Q: What is the target?

A: It is uS7c, a protein of the chloroplast small ribosomal subunit, from Staurastrum punctulatum. The site is mostly helical, mixing hydrophobic side chains with charged ones, many of them basic.

Q: Here is the target sequence: MSRRSTNEGRLTRPNPVYRNRLVNMLVNIILKNGKKSVAYRILHEAMKTIQQKTKKNPLAVVRQAIRRVTPNVAVKARRRGGSTYQVPVEIKPDQGKALAVRWILAAARKRPGRSMAFKLSYELMDAARQTGNAIRKREETHRMAEANKAFAHYR

And here is the starting 63-residue minibinder: DLIPYLVLLAMIAIGFMPDSDADDFIRDLERLKEIAEEEGDDEAKEDVSEAISIAKALRELSQ

Predicted structure:
């Protein structure tokens, strides 16, 4: 019966001065180094390409790409008895997302094409569909961890 | 809402940064988290906290 339109939240909106300040601080943090504003421009152009090609919310595509590239396990070199072993280790969620970001950027850089923005957009779209070089890197990493599971006790 | 979008951009932009700039960037994000806490904006705080954690992890990976 009652619709959610009765939420008087429109009359108690968040403080717009605070929200504008927060957004401006975030933008300034991203652009603080003038040369690094290239990264923001690359991402913005990539997201516009994703919108055009998929007709989906580009933020959702990027989030799904990161989620699908995020590894659960990797290998780390461990020393035992003077020897070094590739030991499988579980990856914490935030460390996994960091690896995913790094792998997506590296994979994008390797793509043919004139602009980093287009290369990044295609890698992100592929990763969201569980294909592309970042996904292959994740799969290779999981295979390496499985192949070395006998060394898990050296963690 | 622009905050989660800008936080996602910040996380990816760190991938383009040298380590010294990434450290400054993390300190700026921690200050932003403090402001969100003071304002009681739990959603912004959680988004910024995730960005900080991922930025620190990216920083460690470059070593």
């Amino acid at each position: 019966m009652s619709r959610r339109s009765t939420n008087e939240g429109r009359l108690t909106r968040p403080n717009p001065v605070y929200r504008n300040r927060l957004v401006n601080m975030l933008v300034n943090i991203i652009l603080k180094n003038g040369k690094k504003s290239v990264a923001y421009r690359i991402l913005h152009e990539a997201m516009k390409t994703i919108q055009q090609k998929t007709k989906k919310n580009p933020l959702a595509v990027v989030r799904q790409a990161i989620r699908r590239v995020t590894p659960n396990v990797a290998v780390k070199a461990r020393r035992r008895g003077g020897s070094t072993y590739q030991v499988p280790v579980e990856i914490k969620p935030d460390q996994g997302k960091a690896l995913a970001v790094r792998w997506i950027l590296a994979a994008a850089r390797k793509r043919p094409g004139r602009s980093m923005a287009f290369k990044l957009s295609y890698e992100l779209m592929d990763a969201a569909r569980q294909t592309g070089n970042a996904i292959r890197k994740r799969e290779e990493t999981h295979r390496m961890a499985e192949a070395n599971k006998a060394f898990a006790h050296y963690r | 809402d622009l905050i989660p979008y800008l936080v996602l951009l910040a996380m990816i932009a760190i991938g383009f940064m040298p380590d010294s700039d990434a450290d400054d960037f993390i300190r700026d994000l921690e200050r932003l988290k403090e402001i969100a806490e003071e304002e009681g904006d739990d959603e912004a705080k959680e988004d910024v906290s995730e960005a900080i954690s991922i930025a620190k992890a990216l920083r460690e990976l470059s070593q």

How do they meet?

A: All three binder helices touch the site. Every structure and outcome here is computed, not measured. Each step edits the reference, meaning the best design so far.

Q: With binder edits D28→W and L58→M, would you call the result stronger or weaker?

A: Neither; predicted binding is comparable, so the reference stays. In helix 2, W28 keeps contact with target I29 but gives up the salt bridge to K32. In helix 3, M58 covers target A98 and V101 as leucine does.

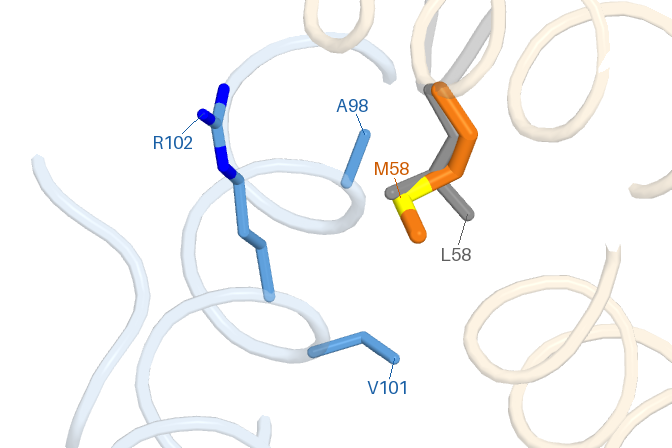
Binder edit L58→M, with the old side chain gray, the new one orange, and target A98, V101 and R102 blue. The close-ups each come from a single predicted structure, whose polar contacts are dashed; the text goes by what most predictions agree on, which may be fewer bonds.

Q: How do P4→A and D21→E affect recognition of the target?

A: Predicted recognition is essentially the same, and neither edit is kept. Both positions are peripheral: binder residue 4 grazes target L59 instead of R63, and residue 21 still only brushes target K36.

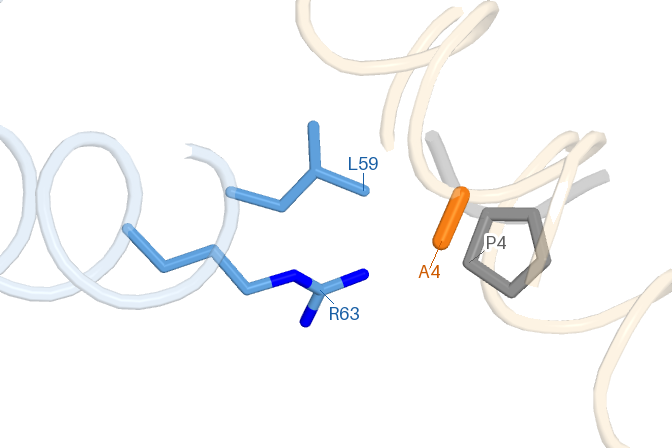
P4→A beside target L59 and R63.

Q: Would you expect L2→M to destabilise the complex?

A: No, predicted stability is about the same, so leucine stays. L2 rests on target V23, while methionine only skims it, suggesting that this contact near the chain's end contributes little.

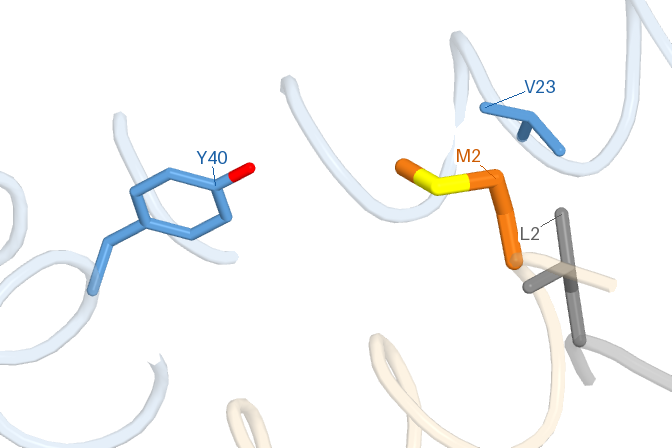
L2→M with target V23 and Y40.

Q: Do V7→L and D21→E make a stronger or weaker binder?

A: A far stronger one is predicted, and it becomes the reference. In helix 1, L7 rests against target L26, which valine hardly reaches, while E21 hydrogen-bonds to target S37. Since D21→E makes little difference alongside P4→A, leucine's reach is the likelier cause, though it is not tested alone and contacts elsewhere shift too.

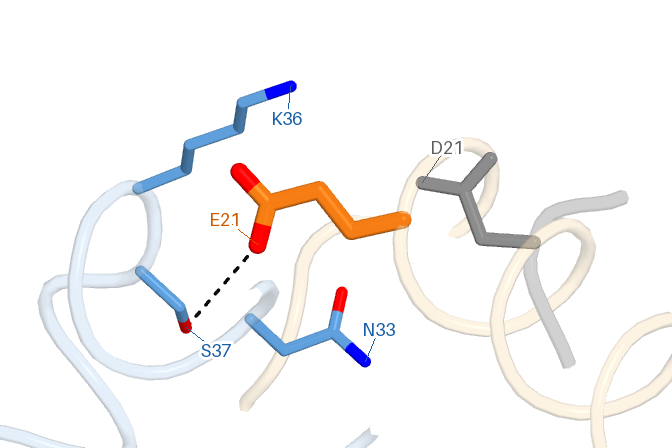
D21→E near target N33, K36 and S37.

Q: Can you help me understand what A13→Q and D28→G do to recognition?

A: Recognition is predicted to suffer, so both are dropped. Q13 keeps alanine's contact with target Y40 and adds a hydrogen bond to the backbone of I30. G28, however, loses the salt bridge to target K32 and most of the contact with I29. Glycine may also loosen helix 2, and polar glutamine may fit its hydrophobic surroundings poorly, so either edit could be responsible.

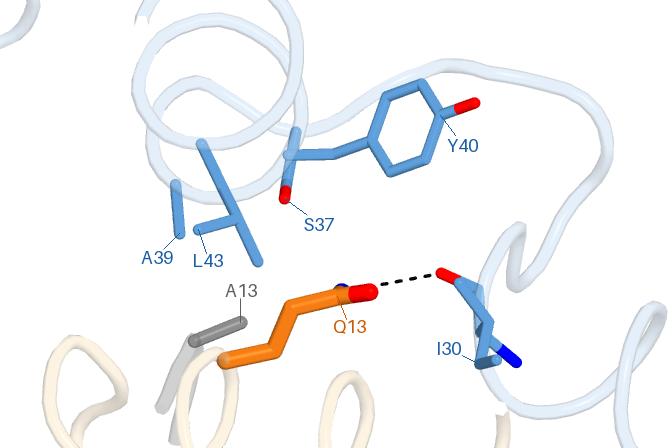
A13→Q among target I30, S37, A39, Y40 and L43.

Q: Would I35→Y with E50→Y destabilise the complex?

A: Yes, the predicted loss is large, and the reference holds. I35 lies on target L22 and M25, and tyrosine extends to Y18 and R21 as well, while binder E39 loses its salt bridge to that arginine. Y50 still touches target K97 but cannot pair with its charge as glutamate does. The added aromatic surface seems a poor trade for these salt bridges.

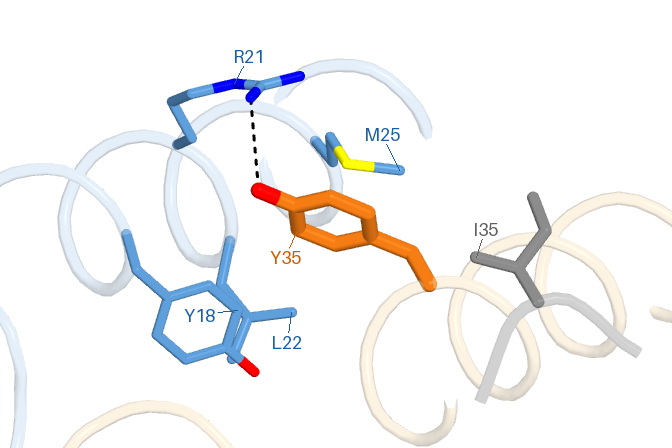
I35→Y with target Y18, R21, L22 and M25.

Q: If F16→M is made, is the binder stronger or weaker?

A: Stronger, by prediction, and this is the new reference. At the end of helix 1, methionine meets the same target residues as phenylalanine: A39, I42, L105 and L120. The contacts alone do not explain the gain, though a flexible chain may settle into this hydrophobic pocket more easily than a rigid ring.

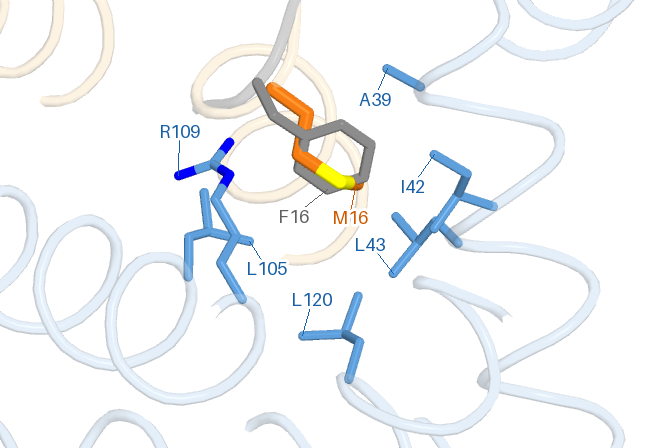
F16→M amid target A39, I42, L43, L105, R109 and L120.

Q: What is the effect of L7→M on recognition?

A: Computed recognition suffers, so L7 remains. Both side chains reach target L26, but neighbouring binder L8 loses its contact with target V62. With valine also looking less suitable, this position may need both leucine's length and its branched tip.

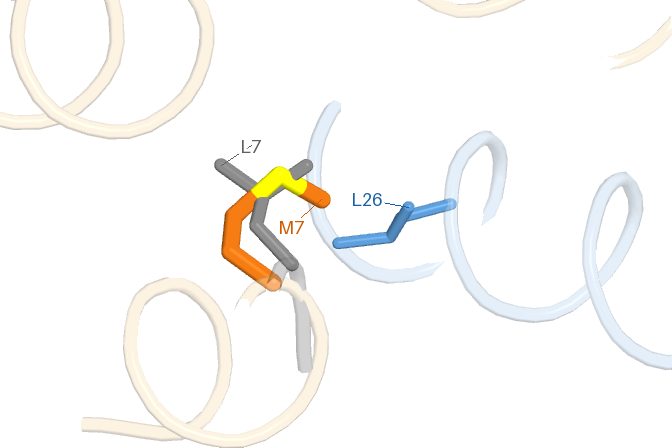
L7→M next to target L26.

Q: Would you expect A13→E and M16→S to destabilise the complex?

A: Yes, it is predicted to be much less stable, and neither edit is kept. The variant cannot be placed reliably on the target, so its contacts are unknown. Serine is plausibly too small and polar for the pocket M16 fills, and glutamate would put a charge beside hydrophobic target A39 and L43.

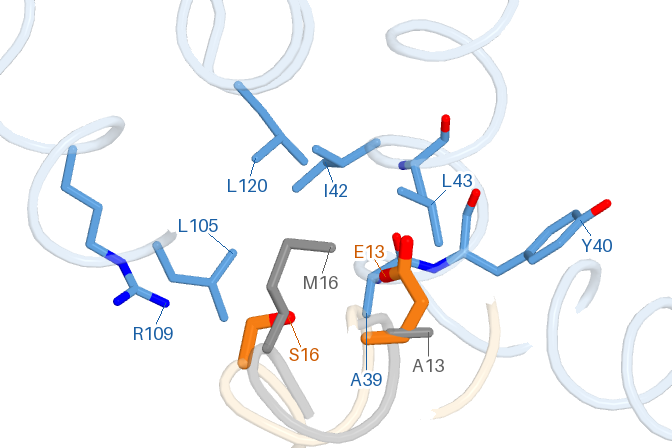
M16→S and A13→E laid onto the earlier design's pose, near target A39, Y40, I42, L43, L105 and L120.

Q: Would you call the binder with I12→L and A13→M stronger or weaker?

A: It is modelled as stronger, and both edits enter the reference. A13 only grazes target A39 and L43, whereas M13 nestles among I30, A39, Y40 and L43. L12 keeps isoleucine's contact with target L43 but lets go of I66. Filling the hydrophobic space at binder position 13 is a plausible reason, but neither edit is tried alone.

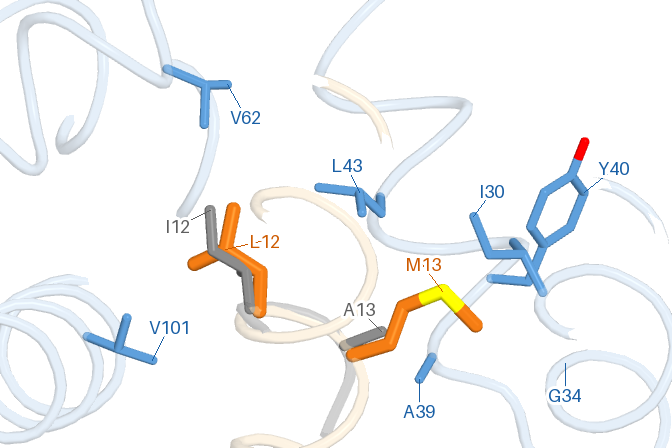
I12→L and A13→M with target I30, A39, Y40, L43, V62 and V101.

Q: How does E60→D bear on recognition?

A: Predicted recognition looks essentially unchanged, so the edit is left out. E60 only brushes target Q95, and the shorter aspartate makes no lasting contact, so there seems little to lose.

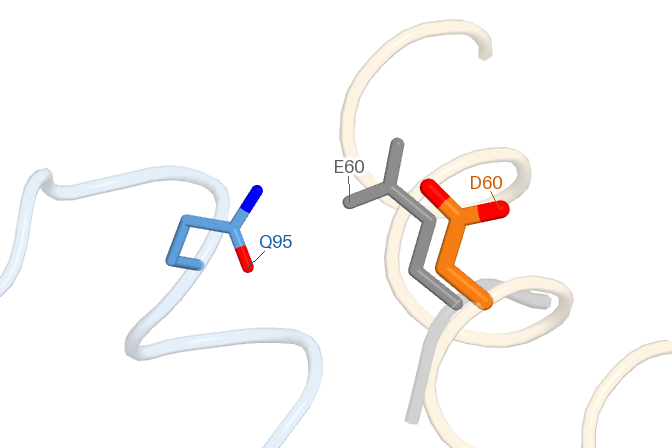
E60→D beside target Q95.

Q: Are M17→N and D41→Y likely to destabilise the complex?

A: Yes, severely in the prediction, so both loop edits are discarded. M17 lies against target N33, S37 and A39, and asparagine holds none of them. Y41 touches target P14, Y18, R19 and L22 but forfeits aspartate's salt bridge to R19, and binder D1 loses its own bridge to that arginine. Lost packing and lost charge pairing could both contribute.

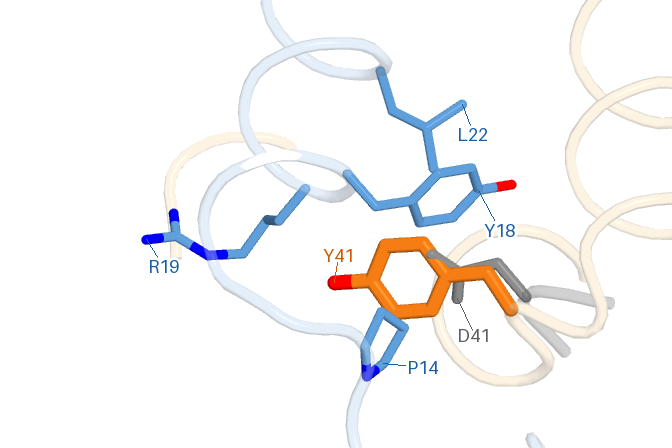
D41→Y with target P14, Y18, R19 and L22.

Q: Does L8→M give a stronger or weaker binder?

A: Neither; expected binding is comparable, and the reference is unchanged. Both side chains lie along target R63 and I66, so either hydrophobic shape appears to serve.

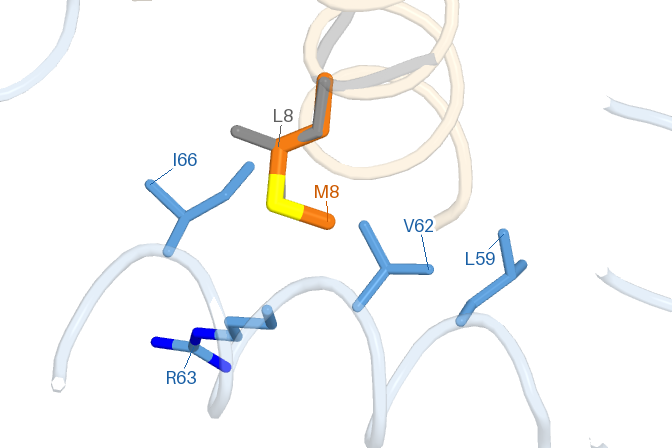
L8→M near target L59, V62, R63 and I66.

Q: I wonder what L7→F and L61→V do to recognition.

A: Predicted recognition suffers greatly, so both leucines stay. F7 still meets target L26, though its ring may be too bulky there. In helix 3, L61 spans target A98, L99 and R102, while the shorter valine keeps only R102 and the backbone hydrogen bond to it. The cost cannot be divided between the edits.

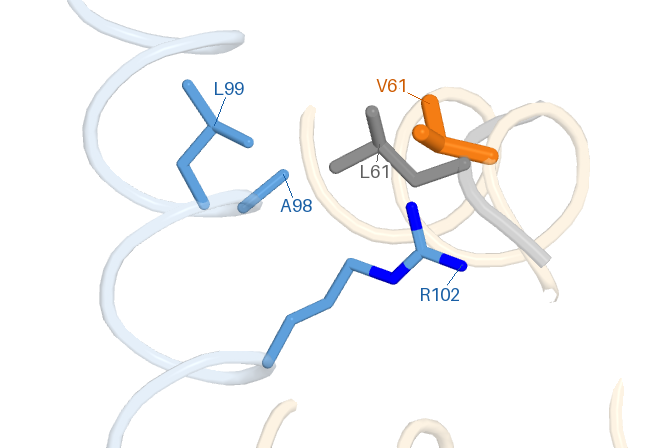
L61→V beside target A98, L99 and R102.

Q: Would I3→K with D28→E destabilise the complex?

A: Yes, a large loss of stability is predicted, and neither is carried forward. I3 rests on target R19 and V23. Lysine keeps the V23 contact but brings a positive charge close to the arginine, which loses its salt bridge with binder D1. E28 retains target I29 and N33 but no longer pairs with K32. Repulsion and broken charge pairs are the likely costs.

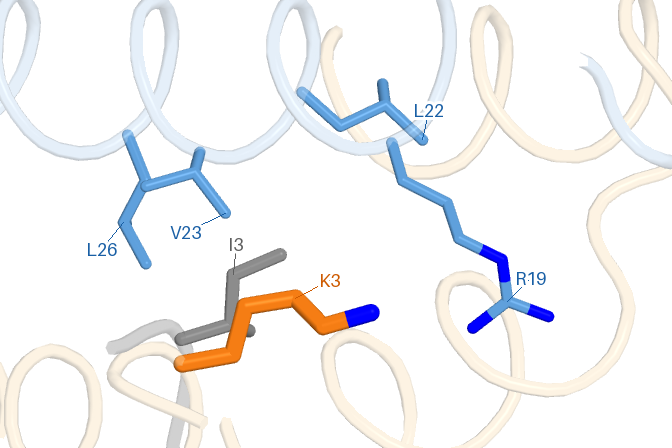
I3→K with target R19, L22, V23 and L26.

Q: With I3→S and L8→M, is the result stronger or weaker?

A: Weaker, as computed, so the reference stands. Serine scarcely reaches target R19 and V23, which isoleucine covers. M8 keeps target R63 and I66 and adds V62. Because L8→M alone is about neutral, lost hydrophobic contact at binder position 3 is the probable cause.

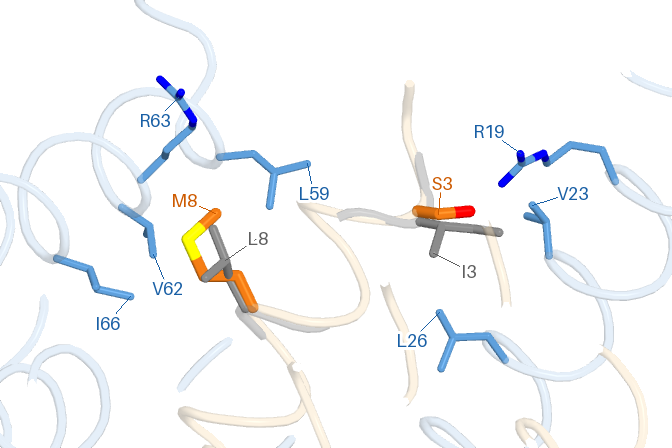
L8→M and I3→S with target R19, V23, L26, V62, R63 and I66.

Q: How well is the target recognised after L2→M and L58→M?

A: About as well as before, by prediction, and neither is adopted. M2 keeps leucine's contact with target V23. M58 keeps target A98 and V101 and adds R102, while binder L61 loses its backbone hydrogen bond to that arginine. Both positions again seem to tolerate methionine.

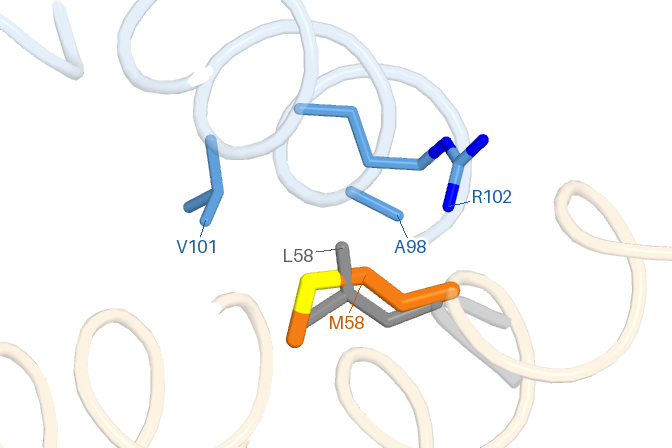
L58→M alongside target A98, V101 and R102.

Q: Which design comes out best overall?

A: The one carrying V7→L, I12→L, A13→M, F16→M and D21→E. It is predicted to bind far better than the start, with a confidently modelled interface. Its sequence is: DLIPYLLLLAMLMIGMMPDSEADDFIRDLERLKEIAEEEGDDEAKEDVSEAISIAKALRELSQ

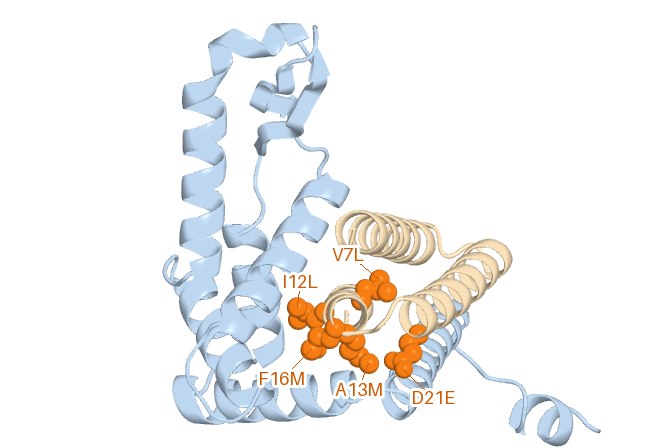
The final complex, with the target pale blue, the binder pale orange, and side chains that differ from the start as orange spheres.

Q: What does this target want from a binder?

A: The predictions favor a hydrophobic face on helix 1, with long aliphatic side chains. Binder I3 covers target R19 and V23, and binder L7 meets target L26. Binder L12, M13 and M16 fill the region around target A39, I42 and L43. Beyond that helix, they favor keeping binder M17 against target N33 and S37, and binder L61 across target A98 and L99.

Around this core, they favor acidic side chains facing the target's basic ones: binder D1 and D41 with R19, D28 with K32, E39 with R21, and E50 with K97. Binder positions 2, 8 and 58 accept leucine or methionine, and the modest edits at 4 and 60 matter little.

They disfavor small or polar replacements in the hydrophobic patches, positive charge near target R19, and tyrosines that come at the expense of salt bridges. Most of those warnings rest on paired edits, so the clearest single-position preferences are methionine over phenylalanine at binder position 16 and leucine over methionine at 7.